Biochemist: The target is a bacterial DUF2442 domain-containing protein: MLLDVVKVTPSEHRWLVLDFENGEKRCFDMRPLLDQKPWDRIKSATLFERVFIENGTVAWPGNIDIAPETLYDLSVPVPS

The starting nanobody, numbered sequentially, is: DVQLVESGGGLVQPGGSLRLSCAASGFTSNTISVGWFRQAPGKEREFIGAINSKTGNTYYEVSEKGRFTISRDNSKNTLYLQMNSLRPEDTAVYYCAALRFVSRSELYLYWGQGTLVTVSS

Computed backbone of the complex, before any changes:
């Protein structure tokens, strides 16, 4: 399954709020990755918050990204 | 589970080149990156670089400065490390490693057995 992410919002405690192209909104916990290369480069709040959408997925400056499948499969739905 | 087998290590003269291979199997949607580390005698294991297993984007530890290149074959089952302009300081056991989510909040790093590279006259 290959759903594009269309919007990303950094949230408290290093979570990402993700809007997918199918209309779903989900939350992804970045904290496990922030101690791993290359995502440790974005551990500070300032760098973490520079997240953006590129080519249908979540990216940071420095060619750091996460596949949309990973984001979808390991996120949880946002409560309504 | 993820299985990783490195090969291609050996003895090489300074200034030479060597290509290491990592045969990988057992990747799932939860395997997010594969990369190379090395450990010289008496030193801590050092990160070299990685490839995002889904997007194919590569990134390198800054200290390597273009001497090392990570790539993979079309099947995505073999990861390569091309090492150029080798120096005695590059002597180490080189490890392939895969990063996988084992739950939504838990990561596990799988290691190969390593391949020895010796750079000496």
């Amino acid at each position: 399954m290959l759903l594009d992410v269309v919007k990303v919002t950094p949230s408290e405690h290093r979570w990402l709020v993700l809007d997918f192209e199918n209309g779903e909104k989900r939350c992804f916990d970045m904290r496990p990755l922030l101690d791993q290369k290359p995502w440790d480069r974005i551990k500070s709040a300032t760098l973490f918050e520079r997240v953006f959408i590129e080519n249908g997925t979540v990216a940071w400056p420095g060619n750091i990204d996460i596949a949309p499948e990973t984001l979808y499969d390991l996120s949880v739905p946002v409560p309504s | 589970d993820v299985q990783l087998v490195e090969s291609g290590g050996g003895l090489v003269q300074p200034g030479g080149s060597l290509r290491l291979s990592c045969a990988a199997s057992g990747f799932t949607s939860n395997t997010i990156s594969v990369g190379w580390f090395r450990q010289a005698p008496g030193k801590e294991r050092e990160f070299i670089g990685a490839i995002n297993s889904k997007t194919g984007n590569t990134y390198y530890e800054v200290s390597e400065k273009g001497r090392f290149t990570i790539s993979r074959d079309n099947s995505k089952n073999t990861l390569y490390l091309q090492m150029n302009s080798l120096r005695p300081e590059d002597t180490a056991v080189y490890y392939c490693a895969a990063l996988r989510f084992v739950s939504r909040s838990e990561l596990y790093l799988y290691w190969g057995q390593g391949t020895l590279v010796t750079v000496s006259s």

Structural biologist: All structures and binding effects here are model predictions, so experiments might show something different.

Biochemist: The binder's Phe101, in CDR3, sits against the target's Phe28, Pro32, Leu33, Thr70 and Leu74. Does F101T make it bind better?

Structural biologist: No, it is predicted to bind worse, and the mutant has no reliable bound arrangement. Threonine is probably too small and polar to cover this largely hydrophobic patch. The starting design remains our reference, the best so far, on which each mutant is built.

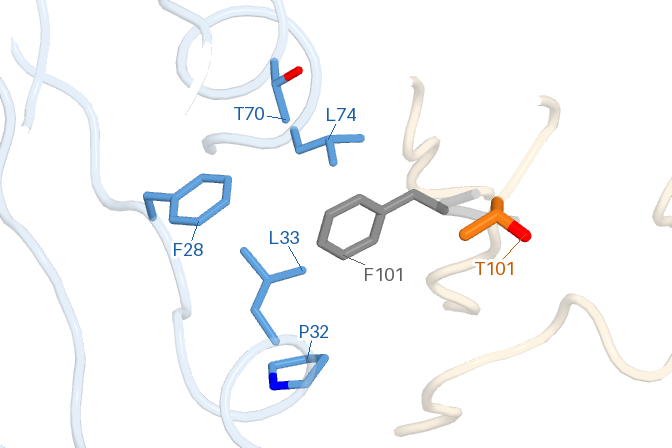
F101T, with the old side chain gray, the new one orange, and target residues Phe28, Pro32, Leu33, Thr70 and Leu74 blue. Only one of the repeated predictions is pictured each time, with dashes for its possible hydrogen bonds; some don't hold up in repeat predictions, and the text doesn't count them.

Biochemist: Tyr59 in CDR2 touches the target's Pro38 and Arg41. True or false: the Y59F mutant and the reference bind about equally.

Structural biologist: True, as modelled. Phenylalanine keeps both contacts and adds the target's Ile64, which suggests the hydroxyl contributes little. The mutation is not kept.

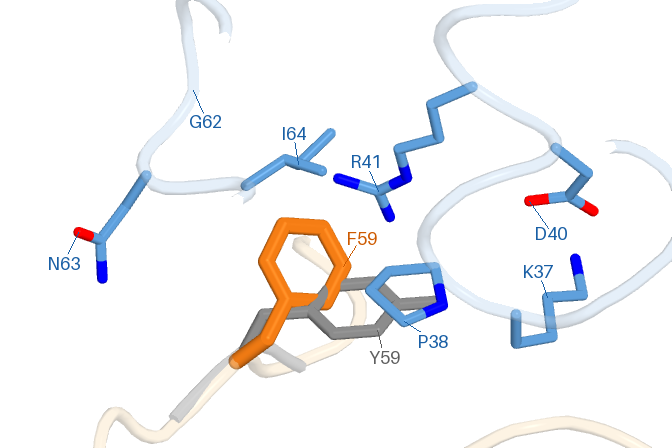
Y59F near target Pro38, Arg41 and Ile64.

Biochemist: Thr55 in CDR2 hydrogen-bonds to the target's Asp65 and rests against it and Ala67. Does T55Y impair binding?

Structural biologist: Yes, predicted binding is impaired. The mutant's placement is uncertain, but a bulky ring probably cannot put its hydroxyl where threonine's meets the carboxylate.

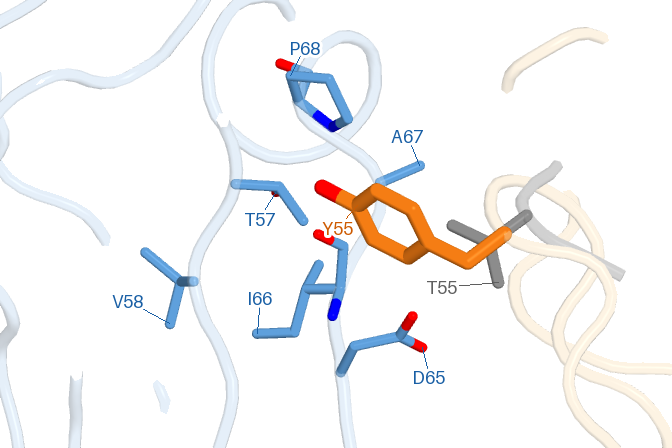
T55Y overlaid on the reference pose, beside target Asp65 and Ala67.

Biochemist: Ile32 in CDR1 nestles against the target's Leu33, Trp39 and Thr70. What happens if we go with I32K?

Structural biologist: Computed binding gets weaker, with no dependable pose. Burying a charge beside leucine and tryptophan is likely to be costly.

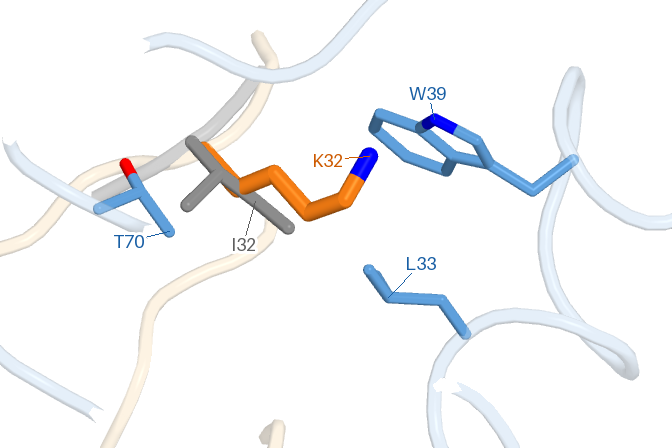
I32K overlaid on the reference pose, with target Leu33, Trp39 and Thr70.

Biochemist: F101L puts an aliphatic side chain where the binder's ring meets the target patch around Phe28 and Leu74. Gain, loss, or wash?

Structural biologist: A predicted loss, and the new contacts are unclear. Hydrophobicity alone seems insufficient here, so the ring's broad, flat surface may matter.

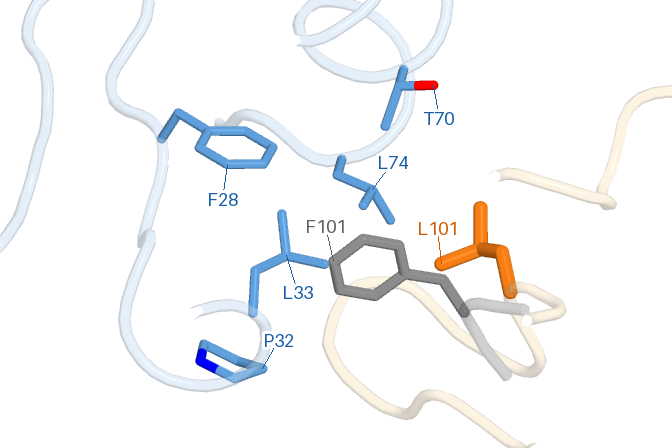
F101L among target Phe28, Pro32, Leu33, Thr70 and Leu74.

Biochemist: Arg104 in CDR3 hydrogen-bonds to the target's backbone at Leu74 and Ser75 and touches Leu74 and Val76, but it also lies near the target's positive Arg26. Does R104G leave the target bound more firmly?

Structural biologist: No, less firmly in the prediction, and no convincing complex emerges. Glycine removes the like charge, but losing arginine's hydrogen bonds and packing probably outweighs that relief. It may also loosen the loop.

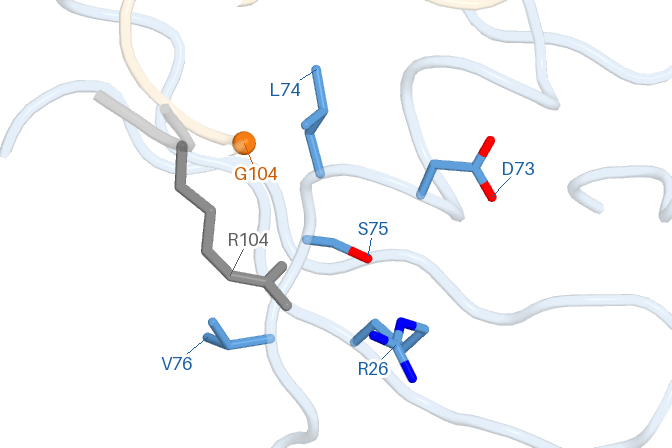
R104G overlaid on the reference pose, near target Arg26, Leu74, Ser75 and Val76.

Biochemist: Leu99 in CDR3 leans on the target's Gln36. Does L99R improve binding?

Structural biologist: No, it is expected to bind worse. Its contacts can't be read reliably, though a long, charged side chain may fit poorly here, close to the target's Lys37.

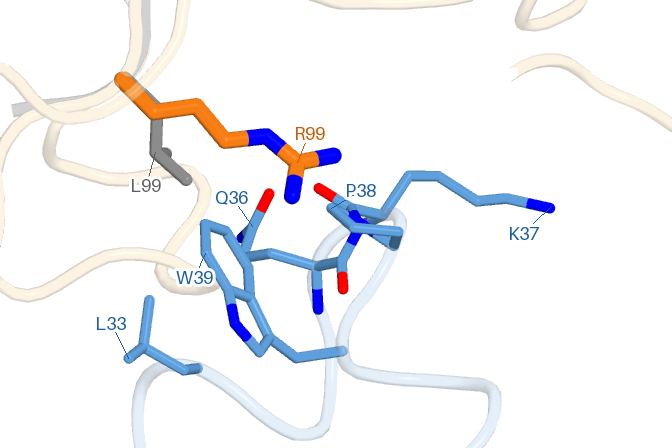
L99R overlaid on the reference pose, near target Gln36, Lys37 and Trp39.

Biochemist: Asn52 in CDR2 hydrogen-bonds to the target's Asp65. Suppose I claim that N52M binds about as well as the reference. True or false?

Structural biologist: True, the predictions are about equal. Methionine gives up the hydrogen bond and lies against the target's Pro38 and Trp39, so new packing may offset the loss. The reference keeps asparagine.

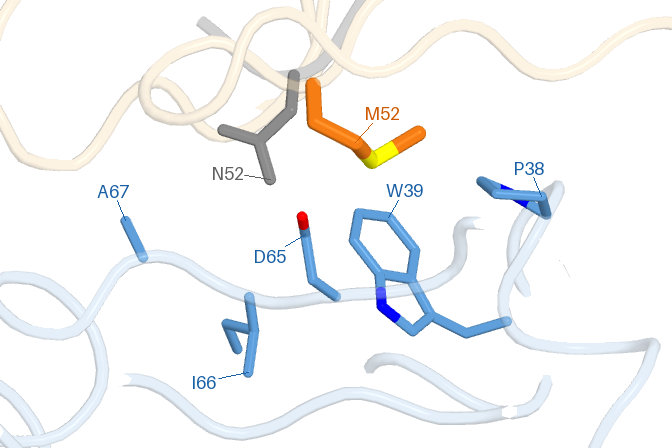
N52M with target Pro38, Trp39 and Asp65.

Biochemist: I32T puts a smaller, polar residue where the binder's isoleucine meets the target's Leu33, Trp39 and Thr70. Does that impair binding?

Structural biologist: Yes, according to the model, which cannot place this mutant with confidence. Threonine is branched like isoleucine, but its hydroxyl probably suits these mostly nonpolar neighbours poorly.

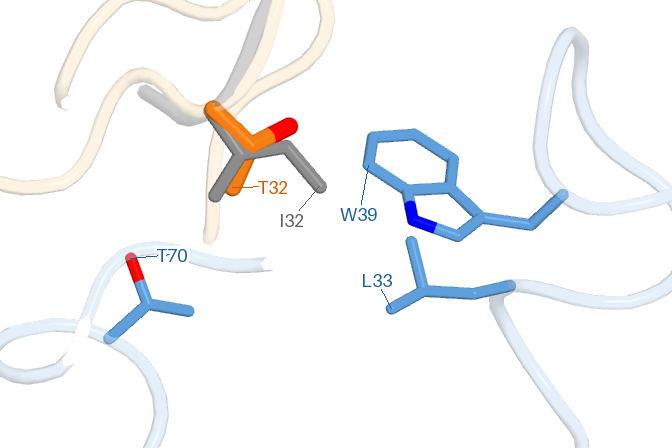
I32T overlaid on the reference pose, beside target Leu33, Trp39 and Thr70.

Biochemist: What happens with Y59W, which enlarges the binder's ring next to the target's Pro38 and Arg41?

Structural biologist: Predicted binding is roughly unchanged. Tryptophan retains those contacts and also reaches the target's Lys37. The site seems to accept different aromatic rings without rewarding extra size, and tyrosine stays.

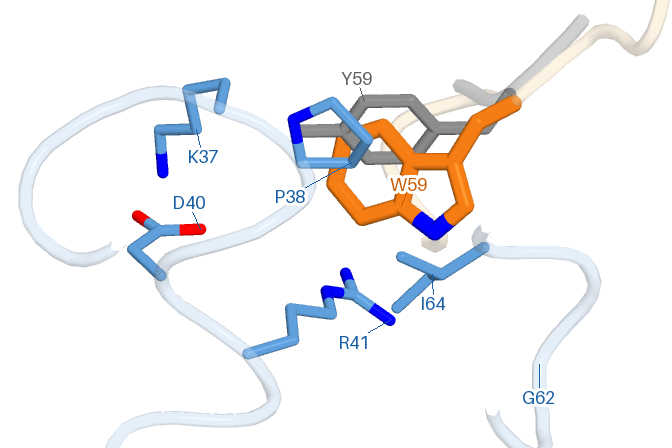
Y59W beside target Lys37, Pro38 and Arg41.

Biochemist: Asn57 in CDR2 touches the target's Asn63 and Asp65, hydrogen-bonding to the latter. A quick check on N57H: gain, loss, or wash?

Structural biologist: A computed loss, with the binding geometry unresolved. Histidine can donate a hydrogen bond, but its ring may not match the reach and angle of the amide.

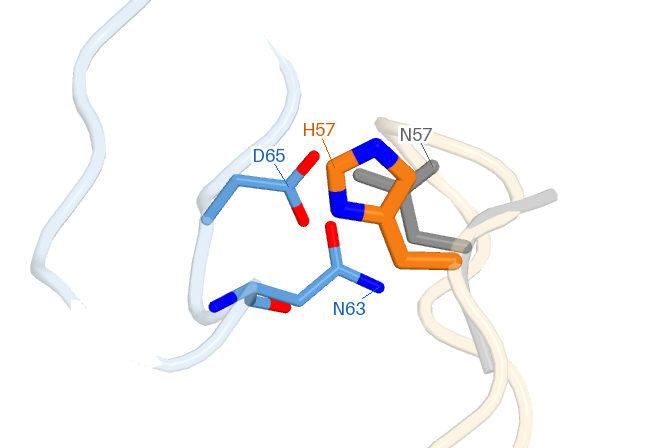
N57H overlaid on the reference pose, with target Asn63 and Asp65.

Biochemist: Leu107 in CDR3 contacts the target's Pro32, Leu33 and Gln36. I'm curious whether L107I holds the target more firmly than the reference does.

Structural biologist: No, less firmly, as modelled. There is no trustworthy pose to inspect, but moving the branch closer to the backbone may spoil the fit against this target helix.

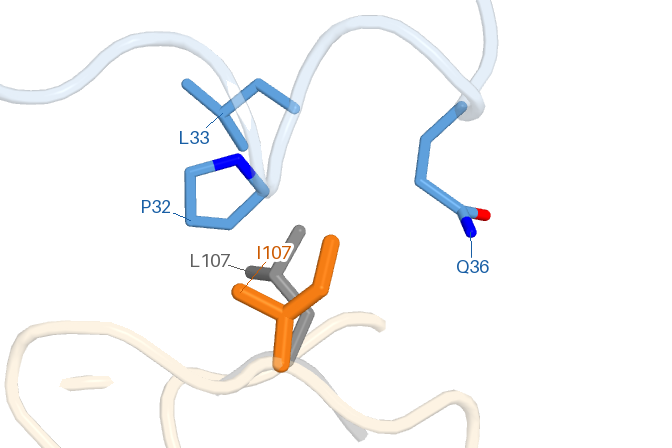
L107I next to target Pro32, Leu33 and Gln36.

Biochemist: Back to the binder's Phe101, on the target patch that includes Phe28, Leu33 and Leu74. Does F101R bind better?

Structural biologist: No, the prediction is worse, and the mutant finds no clear seat. Arginine has a flat end, but its charge is presumably hard to bury on that surface.

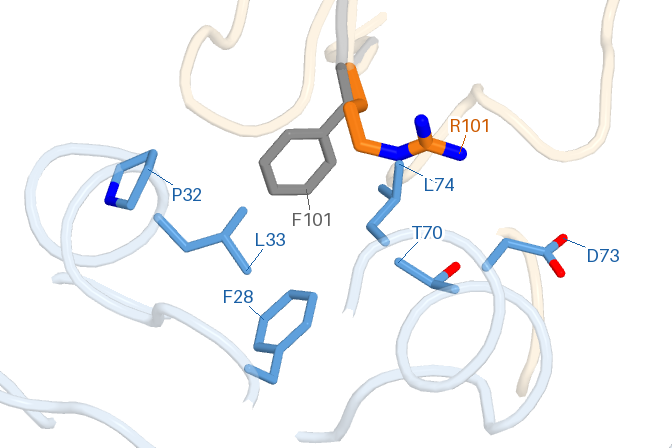
F101R overlaid on the reference pose, near target Phe28, Leu33, Asp73 and Leu74.

Biochemist: T55V replaces the binder hydroxyl that bonds to the target's Asp65 with a methyl. True or false: mutant and reference bind about equally.

Structural biologist: False; the mutant is predicted to bind worse. Its contacts are uncertain, but valine is so close to threonine in shape that the lost hydrogen bond is the likely cause. That also fits the T55Y result.

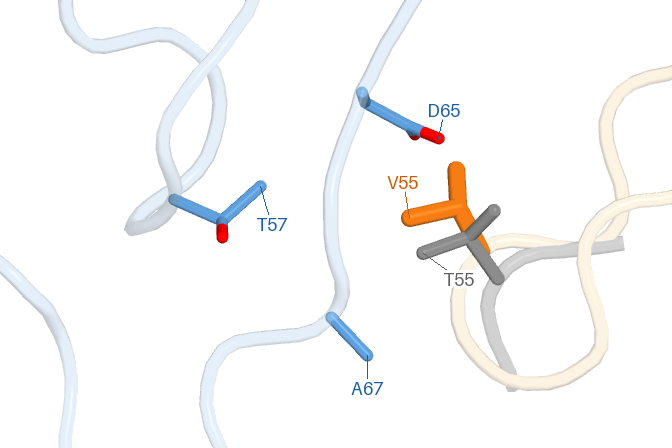
T55V overlaid on the reference pose, with target Thr57, Asp65 and Ala67.

Biochemist: F101N puts a small amide where the binder's ring meets the target's Phe28, Pro32 and their neighbours. Is binding impaired?

Structural biologist: Yes, in the model, again without a credible docking. Threonine, leucine, arginine and asparagine all fall short, which suggests that this patch favors a large, nonpolar ring.

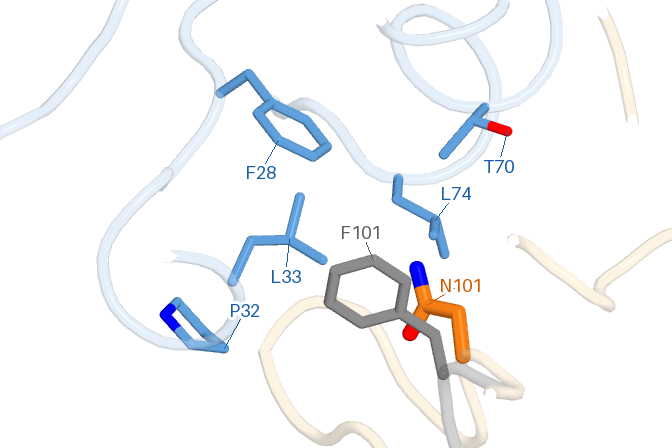
F101N among target Phe28, Pro32, Leu33, Thr70 and Leu74.

Biochemist: What happens if we go with I32V, trimming a carbon from the binder side chain that touches the target's Leu33, Trp39 and Thr70?

Structural biologist: Predicted binding improves, and this mutant becomes the reference. Val32 touches the target's Trp39, while the binder's Ser29 gains contacts with the target's Glu69 and Asp73. A smaller side chain may let CDR1 settle closer, provided it stays nonpolar, as the contrast with threonine suggests.

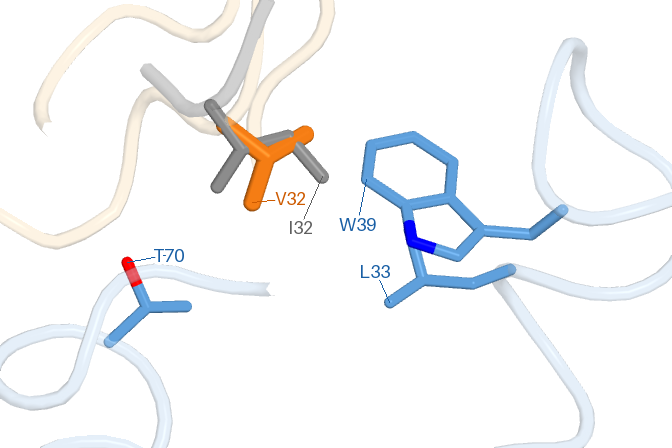
I32V with target Leu33, Trp39 and Thr70.

Biochemist: In this reference, the binder's Leu107 rests on the target's Pro32 and Leu33. Is L107Y a gain, loss, or wash?

Structural biologist: A large predicted loss, with no well-defined complex. Tyrosine is probably too bulky. Since isoleucine also does worse, the site seems to prefer leucine's particular shape.

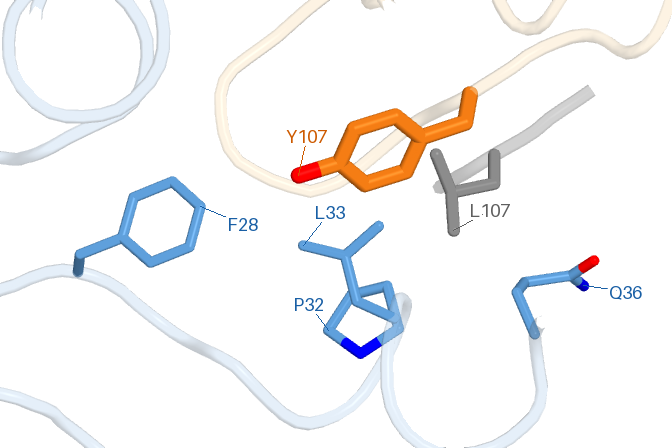
L107Y overlaid on the reference pose, near target Phe28, Pro32, Leu33 and Gln36.

Biochemist: The binder's Val32 sits against the target's Trp39. I wonder whether V32F leaves the target bound more firmly.

Structural biologist: No, far less firmly by the prediction, so valine stays. The mutant's position is uncertain, but a phenyl ring likely crowds a space where even isoleucine seems larger than ideal.

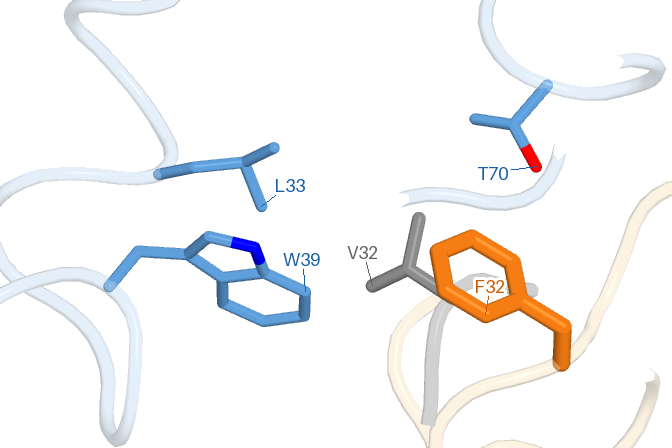
V32F overlaid on the reference pose, beside target Leu33, Trp39 and Thr70.

Biochemist: Lys54 in CDR2 lies against the target's Ala67. Does K54G make the nanobody bind better?

Structural biologist: Yes, computed binding goes up, and the mutation is kept. Gly54 only grazes the target's Ala67 and Glu69, so its contacts don't explain the gain. Glycine's backbone freedom might help the loop fit around the target's Asp65.

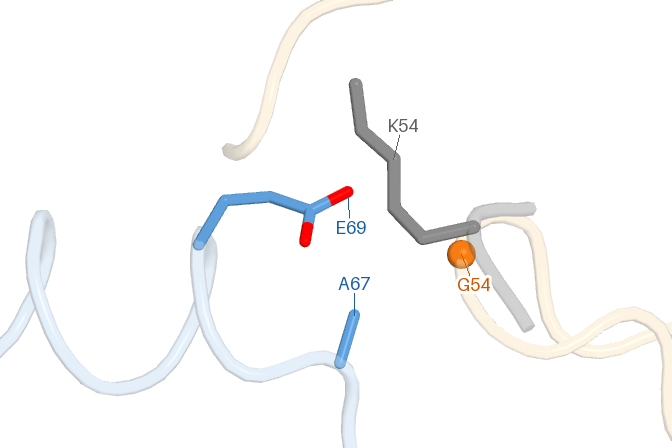
K54G near target Ala67 and Glu69.

Biochemist: Which design is best overall?

Structural biologist: The one carrying I32V and K54G. It is predicted to bind far better than the start, with moderate confidence in its interface: DVQLVESGGGLVQPGGSLRLSCAASGFTSNTVSVGWFRQAPGKEREFIGAINSGTGNTYYEVSEKGRFTISRDNSKNTLYLQMNSLRPEDTAVYYCAALRFVSRSELYLYWGQGTLVTVSS

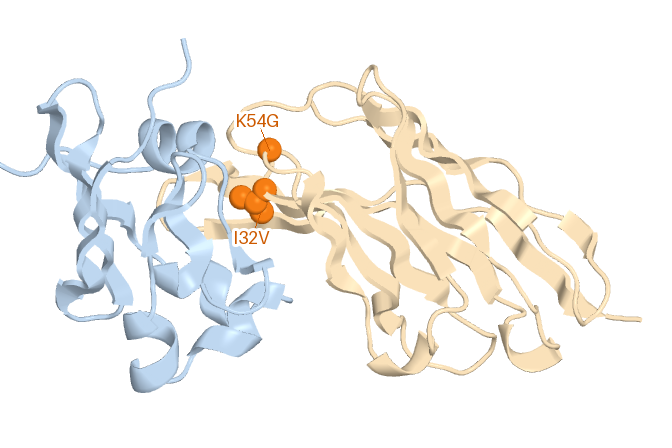
The whole final complex, with the target pale blue, the binder pale orange, and the changes from the start, I32V and K54G, as orange spheres.

Biochemist: So what does this target want from a binder?

Structural biologist: The predictions favor a closely fitted hydrophobic core. The binder's Phe101 covers the target's Phe28, Pro32, Leu33, Thr70 and Leu74, and its Leu107 adds to the cover over Pro32 and Leu33. Binder position 32 does best with small, nonpolar valine, which in the final model meets the target's Leu33 and Trp39. Nearby, the binder's Ser29 hydrogen-bonds to the target's Thr70 and Asp73.

They also favor short hydrogen-bond donors around the target's Asp65, especially the binder's Thr55 and Asn57, while its Asn52 can trade that bond for packing. Glycine is preferred to lysine at binder position 54, and any of the three aromatics tried serves at 59. The binder's Arg104 is worth keeping against the target's Leu74 to Val76 despite the nearby like charge, as is its Leu99 against the target's Gln36. Framework Phe47 touches the target's Lys37 and framework Glu61 forms a salt bridge with it, though no mutant tests either.

The changes to avoid in the binder, on these predictions, are positive charge at 32, 99 or 101, small polar residues at 32 or 101, and rings at 32, 55, 57 or 107. Even conservative swaps lower modelled binding when they remove the ring at 101, the hydroxyl at 55 or leucine's shape at 107.